# Fitting a nanobody to ribosomal protein eL22

This site on the eukaryotic large ribosomal subunit protein eL22 posed a mixed chemical problem: acidic side chains lay close to aliphatic and aromatic ones. Nonpolar groups gain from being buried, whereas charged groups pay for losing their water unless they find a polar partner. A binder had to accommodate both on the same surface.

Target sequence: MSAAAASTPVAASAAAPKVKTVAPKRIGKVQKKKPQRFIVDCSHPVEDAIIKIAELEKFFHDRIKVEGKINNLGRHIAITTDASKVTVTANDIPLSKRYLKYLTNKFLKKSQLRDYLHVVSTSPTTYELRYFKIAADEEADE

Starting nanobody sequence: DVQLVESGGGLVQPGGSLRLSCAASESLSSKYILAWYRQGPGEQRELVAVILSKRLQTYADSVKGRFTISRDNAKNMVYLLMSNLRPEDTAVYYCNRTRSDPWGQGTQVTVSS

The predicted pose of the binder on its target:
């Protein structure tokens, strides 16, 4: 059968053993990510004077670890409040929403509030502190 | 549900003291969050003091250091000890569980010379 003449040259130049280019590793530039922002909404317990929002803010300030160290927030973590909510904003470092739940529960335990309040996720970025409902028939341990 | 009845109000001079009592209609669960509120003439009801346990109480800034809330679950009682009373403490005082309805009749406290 007739051979089709292919003009595809073997690229002998592919074997040009010129400079061994160690391909420069492209140093991945850290892309600026939008800040992650999480909210802990304490409206009910703050209104009932059971929680002072400044105490939760201070607790987060003192306990959030950056690079494995507490009290190392720097420019990475900003903690702000309004009257009843604490907002934690993470710049250029990862911060998990679950980590804030863990810390919020630690705050409730330290404050002896775990019997009265629990942490509920109400949106992808928001937790809310809600009261447990107690049954009318429960007996108190005294 | 549990009903709470206030008593112990009266007329007192500035600088005086008064103890309010709150009797529960049934056993107080240690899990109840109990509070005293007050409502002055033409004002909205405001929180005065909250008690969660014998060691865990909070107070409005306006009364901190002057008022003491306590509870006696064996007697089904909540108390508010008021000291160094001022004319602005004049109000009807209510005892209730936090975020509970209905309200009782309250007890009138009048601080006047």
């Amino acid at each position: 059968m007739s051979a089709a003449a292919a003009s595809t040259p073997v690229a002998a130049s592919a074997a040009a053993p010129k400079v061994k280019t160690v391909a420069p590793k492209r140093i991945g530039k850290v892309q600026k990510k939008k800040p992650q922002r999480f909210i802990v909404d304490c409206s009910h317990p703050v209104e009932d004077a059971i929680i002072k929002i400044a105490e939760l803010e201070k607790f987060f300030h003192d306990r959030i670890k950056v690079e494995g160290k507490i009290n190392n927030l720097g420019r990475h973590i900003a903690i702000t409040t309004d009257a009843s909510k604490v907002t934690v904003t993470a710049n250029d470092i990862p911060l998990s929403k679950r980590y804030l739940k863990y810390l919020t529960n630690k705050f409730l335990k330290k404050s002896q509030l775990r019997d009265y309040l629990h942490v509920v996720s109400t949106s992808p970025t928001t937790y809310e502190l809600r009261y447990f409902k107690i049954a009318a028939d429960e007996e108190a341990d005294e | 549900d549990v009903q709470l009845v206030e008593s112990g109000g009266g007329l007192v001079q500035p600088g005086g003291s008064l103890r309010l009592s709150c009797a529960a209609s049934e056993s107080l669960s240690s899990k109840y969050i109990l509070a005293w509120y007050r409502q002055g003439p033409g004002e909205q009801r405001e929180l005065v003091a909250v008690i969660l346990s014998k060691r865990l109480q909070t107070y409005a800034d306006s009364v901190k250091g002057r008022f003491t809330i306590s509870r006696d679950n064996a007697k089904n009682m909540v108390y508010l000890l008021m000291s160094n009373l001022r004319p602005e403490d004049t109000a009807v005082y209510y005892c209730n569980r936090t975020r509970s309805d209905p309200w009782g009749q309250g007890t009138q406290v009048t601080v006047s010379s």

Residues are numbered sequentially along each chain, without an antibody numbering scheme. Every structure and binding effect described here was computed rather than measured.

In the starting model, binder I33 and L52 rested against target I50 and Y116, while binder K31 and Y32 met target I134. In the binder's third complementarity-determining region (CDR3), T98 and R99 lay beside target D48. Each candidate added one edit to the best design so far and was compared with that design.

## R97I

Carrying R97I, the binder formed a predicted interaction with the target that roughly matched that of the starting design. This CDR3 arginine had only grazed target I134, and isoleucine found no lasting contact, so there seemed to be little to lose or gain by trading charge for hydrocarbon. The edit was not kept.

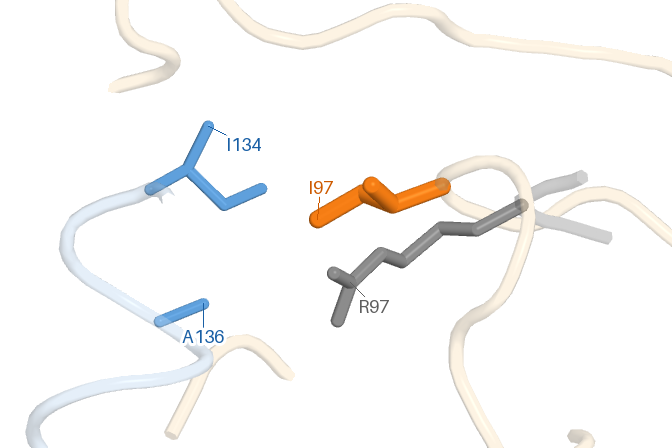
R97I is shown with target I134 and A136, with the old side chain in gray, the new one in orange and target residues in blue. Dashes in these pictures mark polar contacts in a single prediction; a bond that most other predictions lack is treated as absent in the text.

## V50L

The V50L variant was predicted to bind the target worse. Binder V50, in CDR2, had made glancing contact with target D48 and I50, and with leucine the binder could not be placed reliably. Leucine reaches farther and branches differently, so it may have fitted the space poorly. Valine stayed.

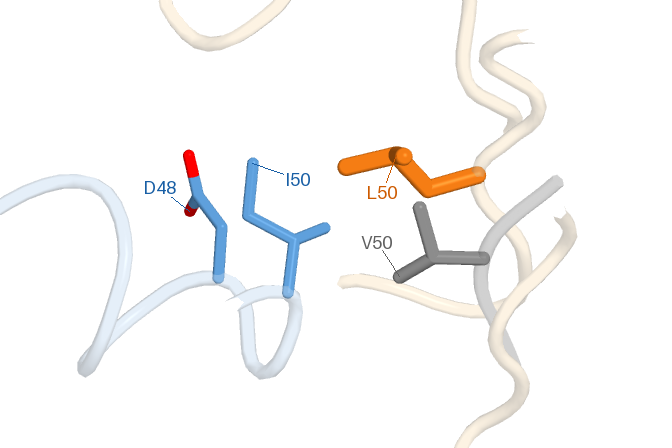
Binder edit V50L is shown with target D48 and I50.

## L28T

For predicted binding to the target, L28T was harmful. The CDR1 leucine had no persistent contact with the target, yet the smaller, more polar threonine left the binding arrangement uncertain. The contacts did not explain this result, and the edit was dropped.

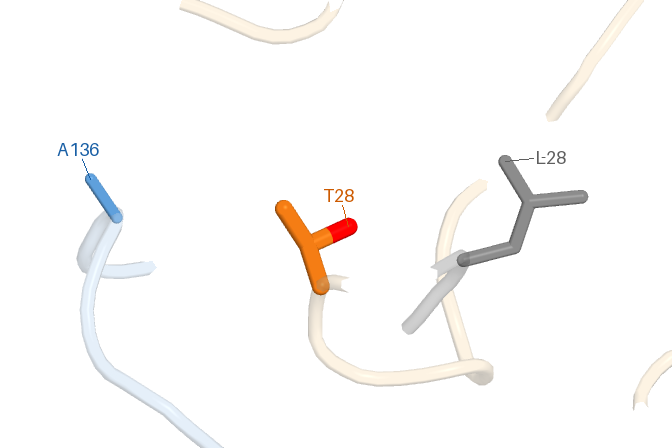
L28T is laid onto the earlier design's pose, with target A136 drawn.

## S53K

Carrying S53K, the binder was predicted to interact with the target more strongly than the best design so far. Serine at this CDR2 position had made no steady contact, whereas lysine brushed target Q112 and Y116. Its long, flexible chain may have helped by bringing an amine within reach of polar groups, although such light contacts offered only a partial explanation. S53K was carried forward.

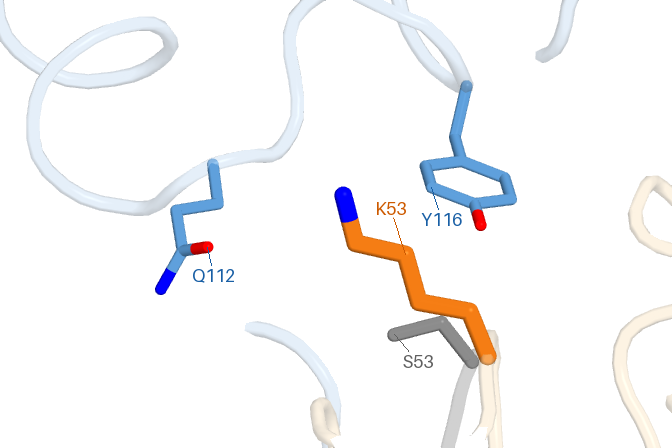
S53K is shown with target Q112 and Y116.

## K31L

The K31L variant was predicted to bind far worse. Binder K31, in CDR1, had leaned against target I134, but the leucine candidate had no dependable bound arrangement. A nonpolar neighbor can make leucine look like a natural replacement, yet lysine's reach or charge may have mattered in ways this contact did not reveal. Lysine was retained.

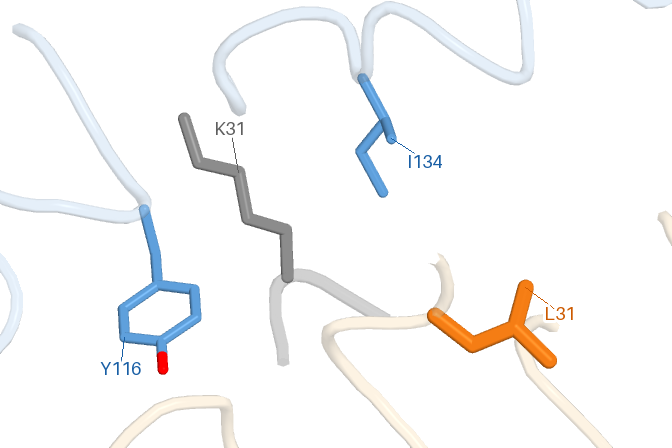
K31L is laid onto the earlier design's pose, with target Y116 and I134 drawn.

## T98S

For modelled binding, T98S was harmful. Binder T98, in CDR3, had rested against target D48, and with serine the binder's placement became uncertain. Serine keeps threonine's hydroxyl but lacks its methyl group, which suggested that some bulk or branching was useful here. The edit was discarded.

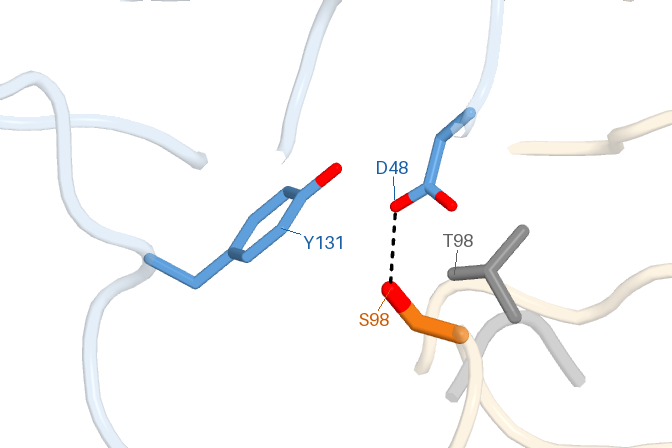
T98S is shown with target D48 and Y131.

## T98R

With T98R, the binder's computed interaction was weaker than that of the best design so far. Arginine exchanged threonine's contact with target D48 for one with target Y131, and binder V50 settled against target I50. However, the adjacent binder R99 lost its packing against target H44 and Y131. A long, positive neighbor may have disturbed R99 enough to outweigh the gains, and the edit was not adopted.

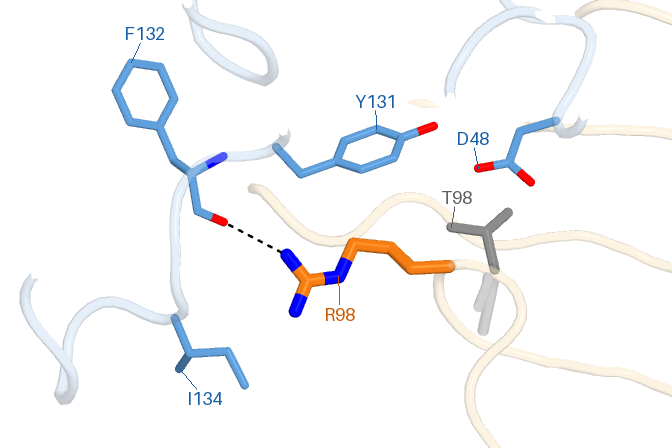
T98R is shown with target D48, Y131, F132 and I134.

## T98I

The T98I variant was predicted to bind the target better. Isoleucine also traded the target D48 contact for target Y131, but this time binder R99 kept its packing and gained a hydrogen bond to the backbone of target H44. Isoleucine branches near the backbone, as threonine does, and it plausibly offered the tyrosine ring a nonpolar surface without crowding R99. T98I joined S53K in the best design so far.

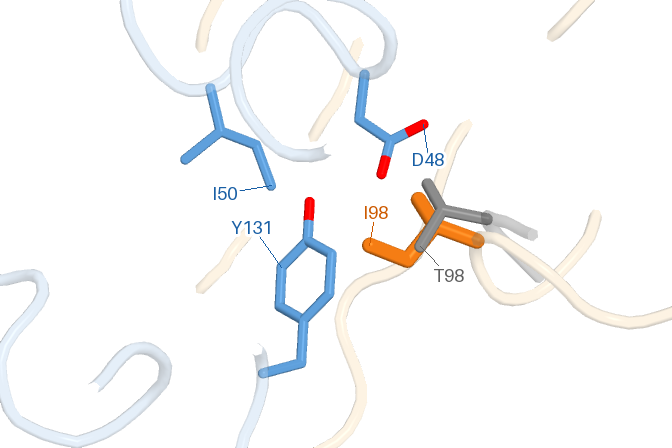
T98I is shown with target D48, I50 and Y131.

## R99T

For predicted binding, R99T was very harmful. This CDR3 arginine had formed salt bridges with target E47 and D48, lain against target H44 and Y131, and hydrogen-bonded to the H44 backbone. With threonine, no trustworthy complex emerged. A short, neutral side chain presumably could neither span that region nor complement its negative charge. Arginine stayed.

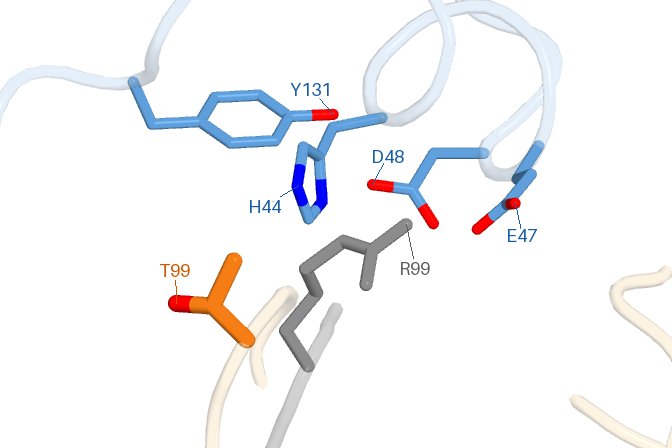
R99T is shown with target H44, E47, D48 and Y131.

## Y32F

Carrying Y32F, the binder had a predicted interaction about equal to that of the best design so far. Both rings at this CDR1 position sat against target I134. Since phenylalanine lacks only tyrosine's hydroxyl, that group appeared to contribute little. The edit was not carried forward.

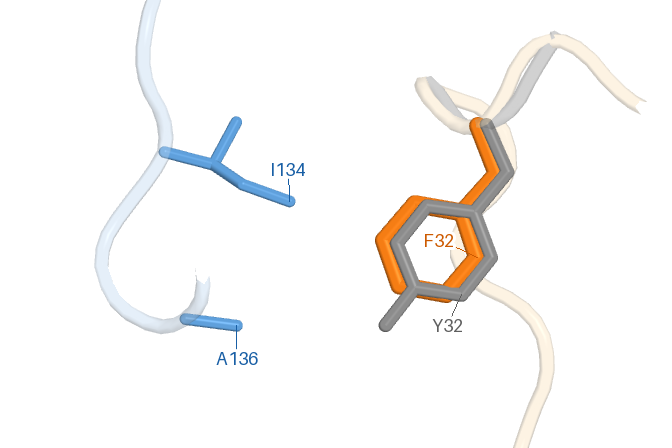
Y32F is shown with target I134 and A136.

## I33W

The I33W variant was predicted to bind much worse. Binder I33, in CDR1, had nestled among target I50, Y116 and Y131, whereas the tryptophan candidate could not be positioned with confidence. Both side chains are hydrophobic, so shape was the likelier problem: a broad, rigid indole may not have fitted where isoleucine did. Isoleucine was kept.

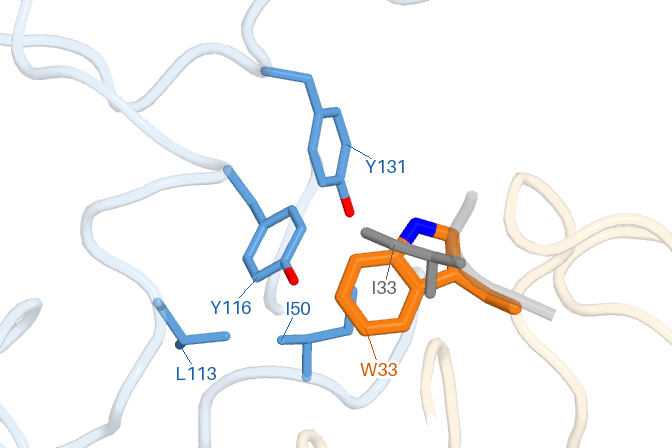
I33W is shown with target I50, L113, Y116 and Y131.

## L52F

For computed binding, L52F was harmful. In CDR2, phenylalanine preserved leucine's packing against target I50 and Y116 and also reached target L113, but the backbone hydrogen bond to Y116 disappeared. Binder framework residue L47 also lost contact with target D48, and binder T58 lost its hydrogen bond to the target A49 backbone. The larger ring may have nudged the surfaces out of alignment, gaining local packing at a wider cost. Leucine remained.

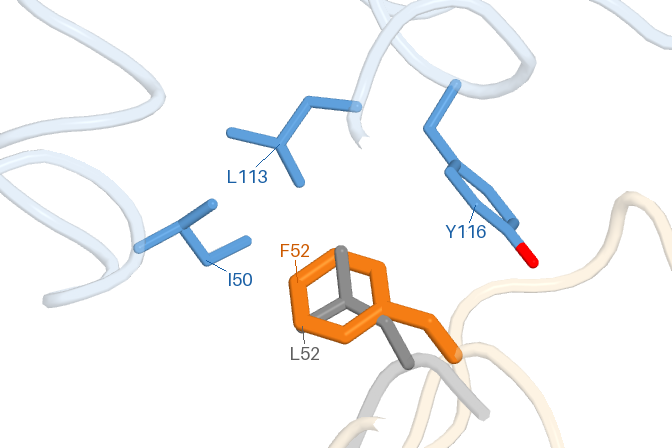
Binder edit L52F is shown with target I50, L113 and Y116.

## T58V

With T58V, the binder was predicted to interact more weakly than the best design so far. Valine resembles threonine in shape but has no hydroxyl, and at this CDR2 position simple packing against target A49 replaced the hydrogen bond to its backbone. Binder L47 also lost contact with target D48. The hydrogen bond had probably helped to seat this part of the binder, and threonine was retained.

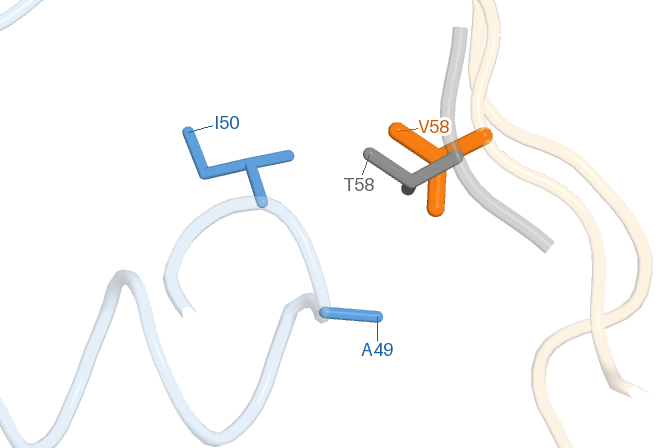
T58V is shown with target A49 and I50.

## I98Y

The I98Y variant was predicted to bind far worse. Binder I98 had lain against target Y131, and tyrosine left the complex without a reliable geometry. Together with serine and arginine, this suggested a narrow preference at this CDR3 position for a medium-sized, branched side chain. The edit was rejected.

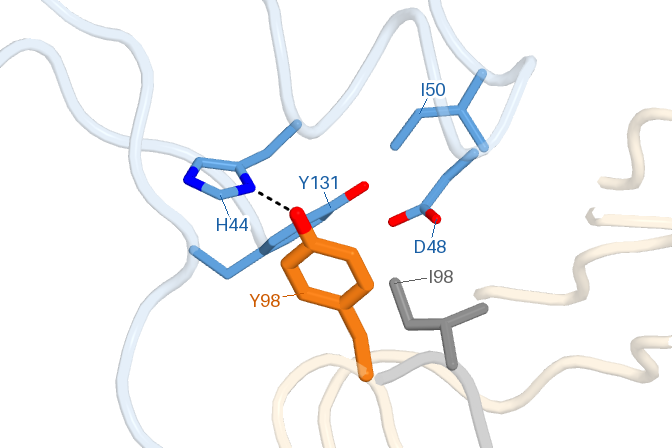
I98Y is shown with target H44, D48, I50 and Y131.

## R99H

For predicted binding, R99H was severely harmful. Histidine still touched target Y131 and made a hydrogen bond to target D48, but the salt bridges to target E47 and D48 were gone, as were the contacts with target H44. Like threonine, histidine is shorter than arginine, and it is mostly uncharged at neutral pH, so reach and charge again seemed to matter. Binder R99 was kept.

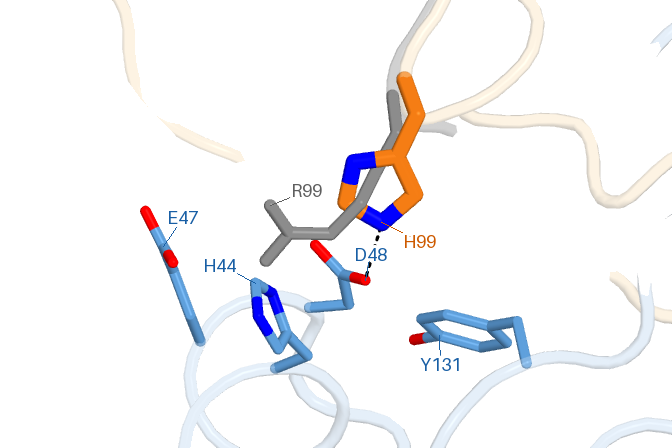
R99H is shown with target H44, E47, D48 and Y131.

## Y32A

Carrying Y32A, the binder formed a stronger predicted interaction than the best design so far. Tyrosine had pressed against target I134, while alanine only skimmed target I134 and A135, so the residue's own contacts did not explain the gain. Removing just the hydroxyl had changed little, and removing the whole ring may have given CDR1 and the target room to settle together. Y32A was kept.

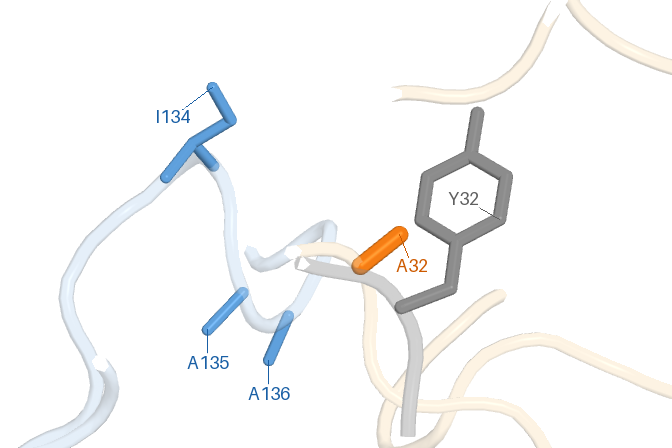
Y32A is shown with target I134, A135 and A136.

## Y32A, S53K and T98I together

The best design overall carried Y32A, S53K and T98I. It was predicted to bind far better than the starting nanobody, and its interface was modelled with confidence.

Final sequence: DVQLVESGGGLVQPGGSLRLSCAASESLSSKAILAWYRQGPGEQRELVAVILKKRLQTYADSVKGRFTISRDNAKNMVYLLMSNLRPEDTAVYYCNRIRSDPWGQGTQVTVSS

In this model, binder K53 hydrogen-bonded to target Q112, and binder K31 formed a salt bridge with target D115. The stretch near the target's C terminus was also closely engaged. Binder S29 lay against target I134, binder I33 shared a backbone-to-backbone hydrogen bond with target A135, and binder I98 and R99 both met target A136. Binder R97 hydrogen-bonded to the backbone of target I134 and touched target D137. Many of these new contacts involved binder residues that were unchanged from the start.

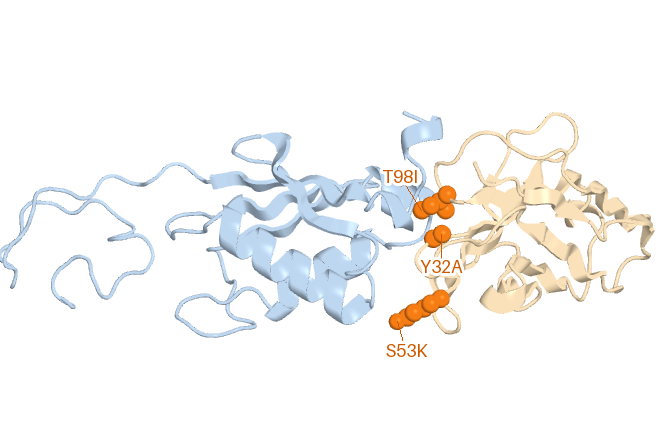
The whole final complex is shown with the target in pale blue, the binder in pale orange and the side chains changed by Y32A, S53K and T98I as orange spheres.

## What this target wanted from a binder

The predictions favored arginine at binder position 99, where its length and charge suited target E47 and D48. They also favored medium-sized aliphatic side chains over the patch formed by target I50, Y116 and Y131: isoleucine at binder positions 33 and 98, and leucine at 52. Around these, the preferred binder residues were a hydrogen-bonding threonine at 58, lysines at 31 and 53, valine at 50 and a small alanine at 32.

The predictions disfavored bulky aromatic rings at binder positions 33, 52 and 98, serine or arginine at 98, and shorter, neutral replacements for R99. They also argued against removing the hydroxyl of binder T58, placing leucine at 31 or 50, or changing L28 to threonine. Overall, they favored compact nonpolar packing that left the neighboring salt bridges and hydrogen bonds intact.